A nanobody against a cyclophilin-like domain-containing protein

The target was a cyclophilin-like domain-containing protein, and the sequence used may represent one domain of it. Its site was a patch of strands and adjoining loops that mixed aromatic and aliphatic side chains with charged ones.

Target sequence: MQRPALIPAAIPPAIRRLCTGAALVLLSGAAGAQAMPLKIRILVGEHTLHATLEDSAAARDFASLLPLSLVLEDYAATEKIAMLPRRLDVSAAPRASTPQPGDVSYYAPWGNLALFHKPFERSPGLVRLGRIEGGVAWLRQPGKLAVRLEAVPAAVP

Starting nanobody sequence: QVQLQESGGGLVQAGGSLRLSCAASGRTSSISYWGWFRQAPGKEREFVTAISGSGGSTNYADSVKGRFTISRDNAKNTAYLQMNSLKPEDTAVYYCAGLYRKSSGSRNYEQYWGQGTQVTVSS

All structures and outcomes here were predicted by a model, and none was tested experimentally. Residues are numbered sequentially along each chain, without an antibody numbering scheme.

In the starting model, target W110 was surrounded by binder Y33, F37, A50, A97 and L99 and hydrogen-bonded to binder Q111. The binder's CDR3 loop gathered around target Y75, while its CDR2 loop reached target E73, M83, L84 and R86. Each trial was built on and compared with the parent, meaning the best design up to that point.

1. With T58→L + Y100→F, predicted affinity fell sharply, and the parent was kept. Binder T58 in CDR2 had only grazed target M83, while Y100 in CDR3 had made a backbone hydrogen bond to target Y75. Neither replacement held a steady contact, and binder Y33 lost its packing against target N112. Phenylalanine can make the same backbone bond as tyrosine, so the loss suggested an indirect effect on loop position.

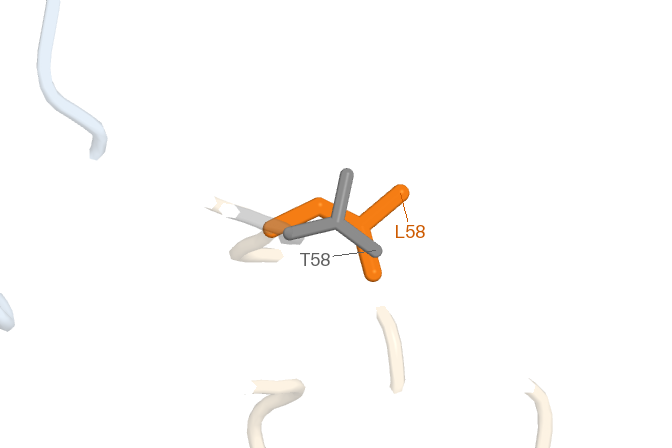
T58→L is shown with the parent overlaid on the new pose, the old side chain gray and the new one orange, and no target residue (blue in the close-ups) near enough to draw. Throughout, dashed lines are the polar contacts of just the one model drawn; the text counts only contacts that most of the models share.

2. T58→I + Y109→L was predicted to weaken binding greatly and was dropped. Binder Y109 in CDR3 had rested against target Y75 and Y107 and hydrogen-bonded to target E79. Leucine, with neither ring nor hydroxyl, retained only the Y75 contact, and binder L99 came away from that tyrosine. Binder I58 merely brushed target P85. Losing Y109 was the likelier cause, although it was not tested alone.

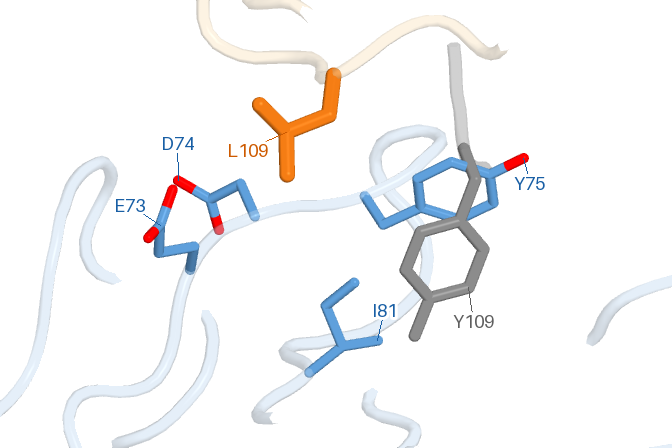
Y109→L is shown with target E73, D74, Y75 and I81, with the parent overlaid on the new pose.

3. Y33→F + E110→M was inferior by the score, so the parent stayed. In CDR1, binder F33 preserved the packing against target I81, M83, W110 and N112, but lacked the hydroxyl that had bonded to the M83 backbone. Binder M110 kept the backbone hydrogen bond to target Y75, and binder Y109 gained packing against target E79. The missing hydroxyl was a plausible cost, though removing the glutamate's charge may also have mattered.

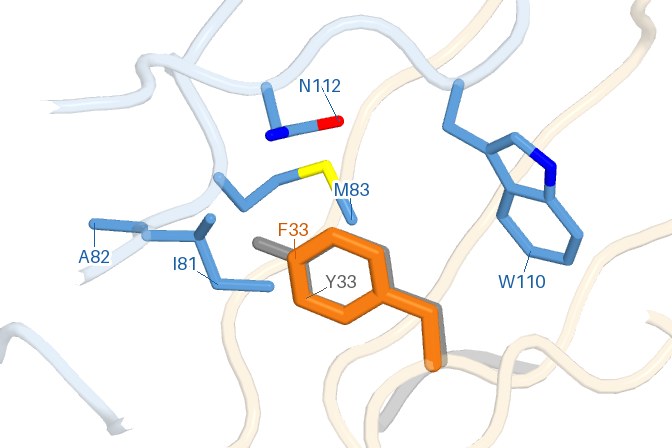
Y33→F is shown among target I81, A82, M83, W110 and N112.

4. The T58→W + Q111→V variant was expected to be a much weaker binder and was set aside. At the end of CDR3, valine exchanged binder Q111's hydrogen bond to target W110 for nonpolar packing. Binder W58 found no lasting partner where threonine had grazed target M83. The binding pose also shifted, which could have reflected the lost polar contact, the added bulk in CDR2, or both.

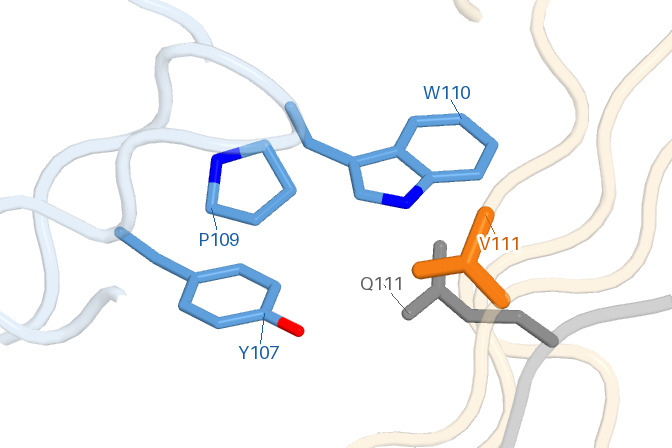
Q111→V is shown beside target Y107, P109 and W110.

5. S106→I + E110→W made the nanobody far less likely to bind, by the model, and was not kept. In the parent's CDR3, S106 had no stable target contact and E110 bonded to target Y75 through its backbone. The variant could not be placed reliably on the target, so there were no new contacts to explain the result.

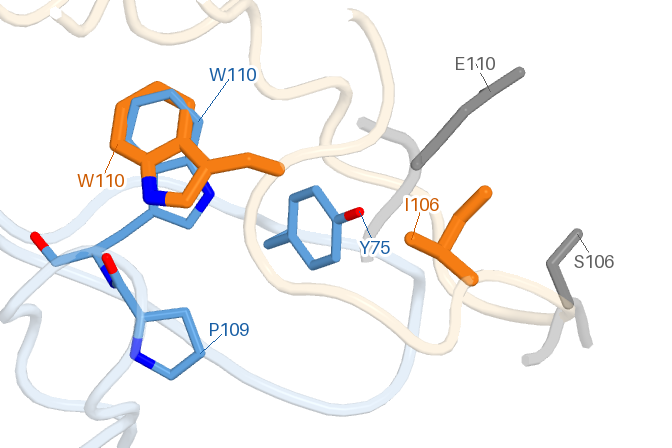
E110→W and S106→I are overlaid on the parent's pose, with target Y75, P109 and W110.

6. Predicted affinity fell steeply with I51→F + T58→I + S106→F, leaving the parent in place. Binder I51 and T58 in CDR2 had made only glancing contact with target M83, and binder S106 had no steady partner. The model settled on no dependable pose. Larger hydrophobic groups at these peripheral positions may have disturbed the binder's own loops.

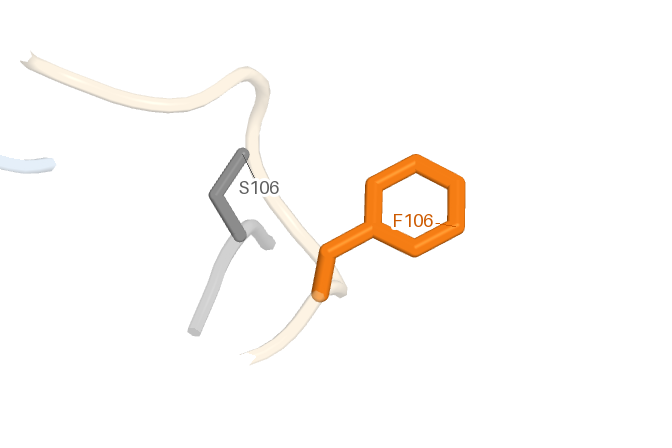
S106→F is shown with no target residue near enough to draw.

7. With S32→F + Y100→N + K102→P, predicted affinity rose, and this variant became the parent. Binder S32 in CDR1 had scarcely reached target Y75 and I81, whereas phenylalanine packed against both and against target E73. In CDR3, binder P102 kept lysine's contact with target Y75 and added A76. Binder N100 preserved its backbone hydrogen bond to target Y75, although binder E110 lost its own. Fuller nonpolar packing and a loop stiffened by proline were reasonable explanations, but no substitution was isolated.

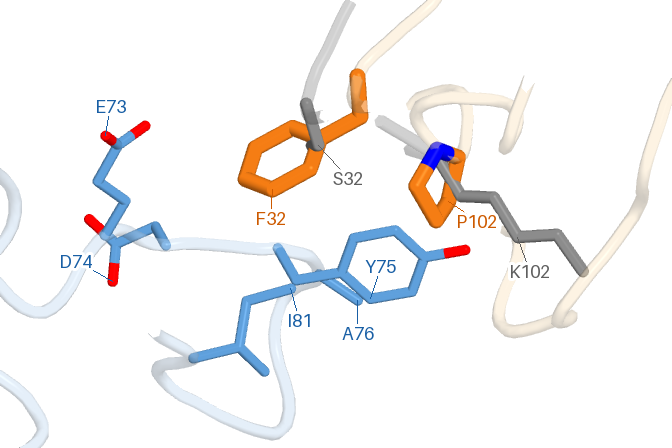
S32→F and K102→P are shown with target E73, D74, Y75, A76 and I81.

8. Y33→I + P102→L + Y109→R was far inferior by the score and was discarded. Binder I33 still met target M83 and W110, but lost the tyrosine's contacts with target I81 and N112. Binder L102 touched target Y75 and A76, as proline had. Binder R109 stayed against target Y75 and Y107 and replaced the hydrogen bond to E79 with a salt bridge, while losing target F120. The new charge pair apparently could not make up for the other changes, which included removing two aromatic rings.

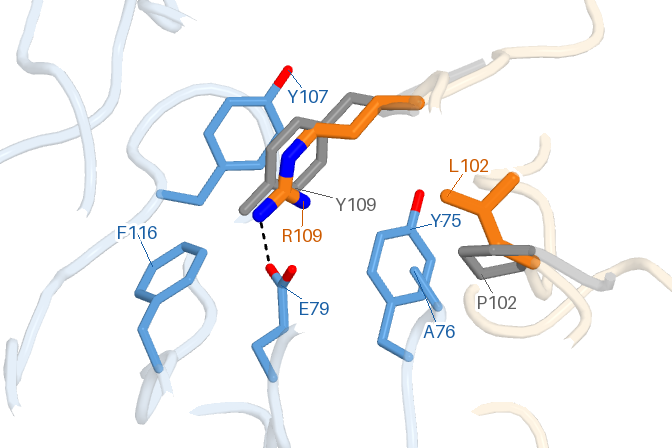
Y109→R and P102→L are shown with target Y75, A76, E79, Y107 and F116, with the parent overlaid on the new pose.

9. G35→F + G98→T was predicted to weaken binding severely, and the parent was retained. Binder G35 in CDR1 and G98 in CDR3 had both lain just within reach of target W110. The variant had no trustworthy pose. Since glycine has only a hydrogen for a side chain, the replacements may have crowded the space occupied by the target's tryptophan.

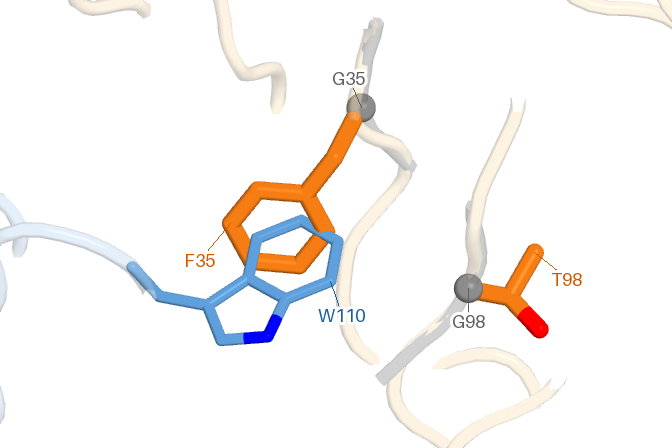
G35→F and G98→T are overlaid on the parent's pose, with target W110.

10. G35→K + N100→H gave what was expected to be a far weaker binder, and it was rejected. Binder G35 had bordered target W110, and binder N100 had bonded through its backbone to target Y75. Again the complex could not be modelled with confidence. Crowding at position 35 would fit both lysine and phenylalanine, although each came with a second substitution.

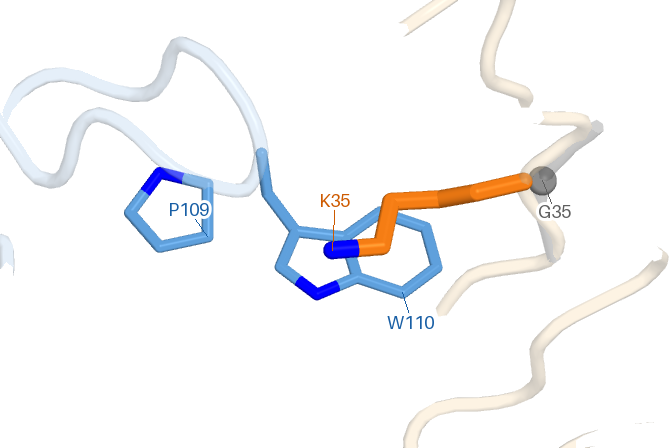
G35→K is overlaid on the parent's pose, with target P109 and W110.

11. After I51→W + N59→G, the nanobody was less likely to bind, by the model, and the parent stood. Binder N59 in CDR2 had packed against target M83 and hydrogen-bonded to the L84 backbone, whereas glycine only skimmed both. Binder W51 lost isoleucine's faint contact with target M83. A hydrogen bond gained between binder S54 and target E73 was seemingly too little compensation.

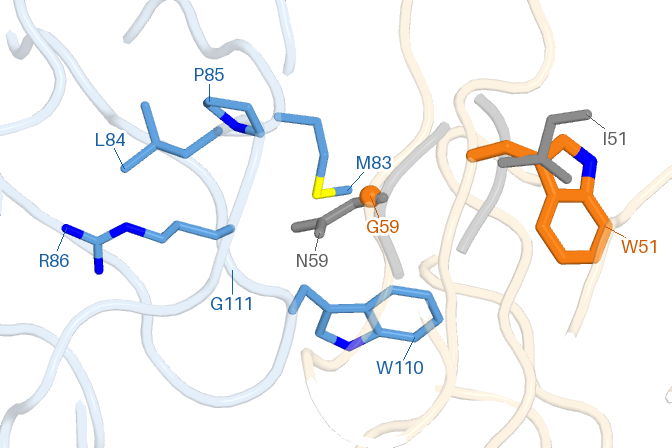
N59→G and I51→W are shown with target M83, L84, P85, R86, W110 and G111.

12. W34→L + A50→Y brought a large fall in predicted affinity and was not carried forward. Binder A50 in CDR2 had sat directly against target W110, which binder W34 in CDR1 touched only lightly. No reliable pose emerged. Tyrosine may have been too large for the alanine's place, and removing the binder's tryptophan may have altered the support for CDR1.

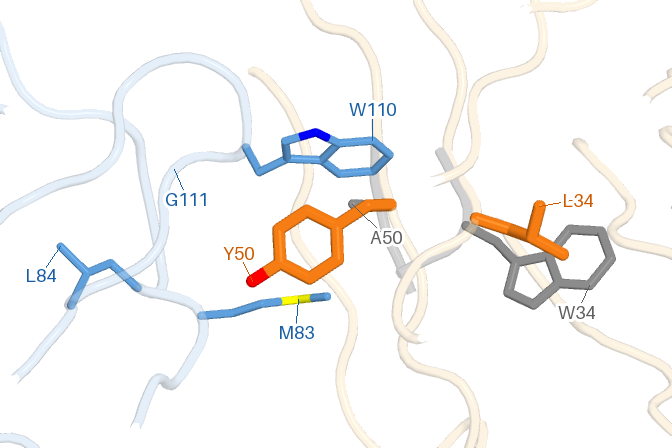
A50→Y and W34→L are overlaid on the parent's pose, with target M83, L84, W110 and G111.

13. N59→L + R107→E was predicted to strengthen binding and became the new parent. Binder L59 gave up asparagine's contacts with target M83 and L84 and lay against target R86, R87 and G111 instead. Arginine has a hydrocarbon stem that can suit a leucine neighbour. In CDR3, binder R107 had packed against target F120, while E107 only brushed target Y75. The gain could have come from the new packing, the charge reversal, or both.

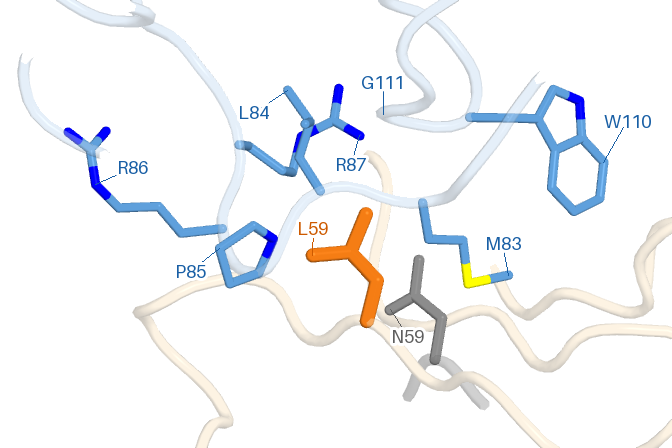
N59→L is shown with target M83 through R87, W110 and G111.

14. By the score, L99→A + N100→R + Y109→L was greatly inferior, and the parent was kept. Binder A99 retained target W110 but lost Y75, and binder R100 only grazed Y75 where asparagine had made a backbone hydrogen bond. Binder L109 kept target Y107 but lost both packing and hydrogen bonds with target Y75 and E79. Elsewhere, binder F32 left target D74 and binder F47 left target W110, although binder S54 gained a bond to target E73. The broad retreat of CDR3 from Y75 probably accounted for much of the decline.

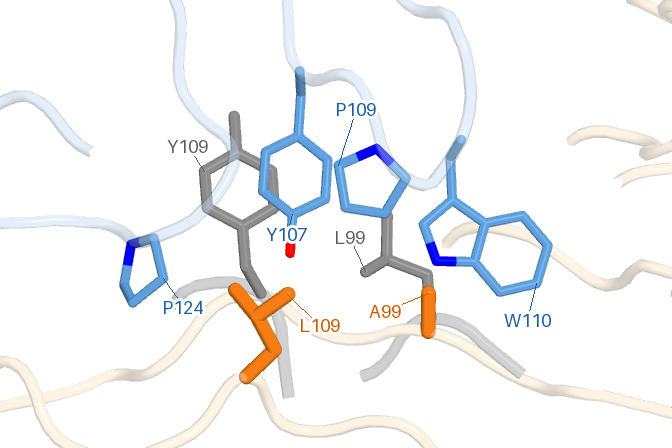
Y109→L and L99→A are shown with target Y107, P109, W110 and P124, with the parent overlaid on the new pose.

15. E110→V + Q111→L left the nanobody much less likely to bind, by the model, and was dropped. Binder E110 had been in marginal contact with target Y75, while binder Q111 both packed against and hydrogen-bonded to target W110. The variant's placement was too uncertain to interpret. Like valine in trial 4, leucine could not supply glutamine's side-chain hydrogen bond, which suggested a preference for a polar group there.

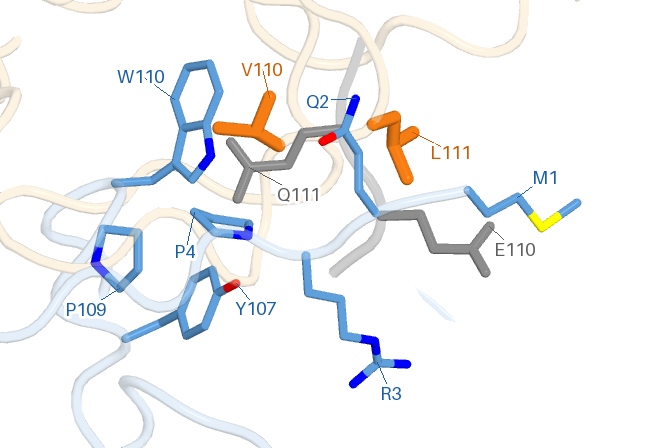
Q111→L and E110→V are overlaid on the parent's pose, with target residues including Y107, P109 and W110.

16. The F32→L + N108→S variant was expected to be a stronger binder and replaced the parent. Binder L32 kept target Y75 and I81 but released the acidic E73 and D74. Binder N108 had packed against target Y75 and F120 and hydrogen-bonded to T78 and E79, whereas serine rested against target E121. Binder E107 now packed against target F120 and made a backbone-to-backbone hydrogen bond with E121, and binder Y33 regained its bond to the target M83 backbone. The smaller side chains may have let the loops settle differently, though their separate effects were unknown.

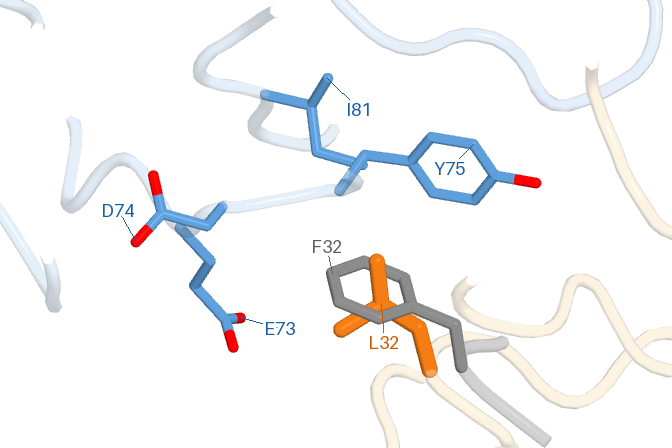
F32→L is shown beside target E73, D74, Y75 and I81.

The design from trial 16 was the best overall, with predicted affinity far above that of the starting nanobody and a confidently modelled interface. Relative to the start, it carried S32→L + N59→L + Y100→N + K102→P + R107→E + N108→S.

Final nanobody sequence: QVQLQESGGGLVQAGGSLRLSCAASGRTSSILYWGWFRQAPGKEREFVTAISGSGGSTLYADSVKGRFTISRDNAKNTAYLQMNSLKPEDTAVYYCAGLNRPSSGSESYEQYWGQGTQVTVSS

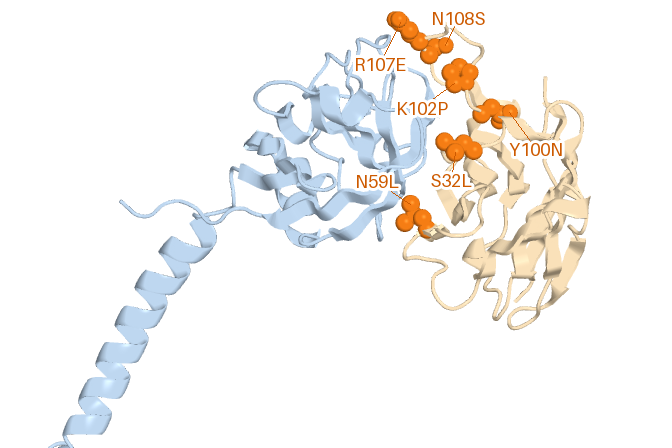
The whole final complex is shown with the target pale blue, the binder pale orange and the side chains that differ from the start as orange spheres.

The predictions favored a binder built around target W110 and Y75. Target W110 was enclosed by binder Y33, F37, F47, A50, A97 and L99, with glycines at 35 and 98 apparently leaving it room and Q111 supplying a hydrogen bond. Around target Y75, the favored binder had nonpolar side chains at 32 and 99, proline at 102 and a backbone hydrogen bond from 100. Tyrosines at binder 33 and 109 combined broad ring packing with hydrogen bonds to the target M83 backbone and E79, respectively. Toward the edges, the best design placed leucine at 59 against target R86 and R87, and glutamate at 107 and serine at 108 along target F120 and E121.

The predictions disfavored variants that enlarged binder positions 35, 50 or 98, replaced either of those tyrosines, made 111 nonpolar, or put larger hydrophobic groups at 51, 58 or 106, where there was little target contact to build on. Every trial combined substitutions, so these preferences for individual positions remained inferences.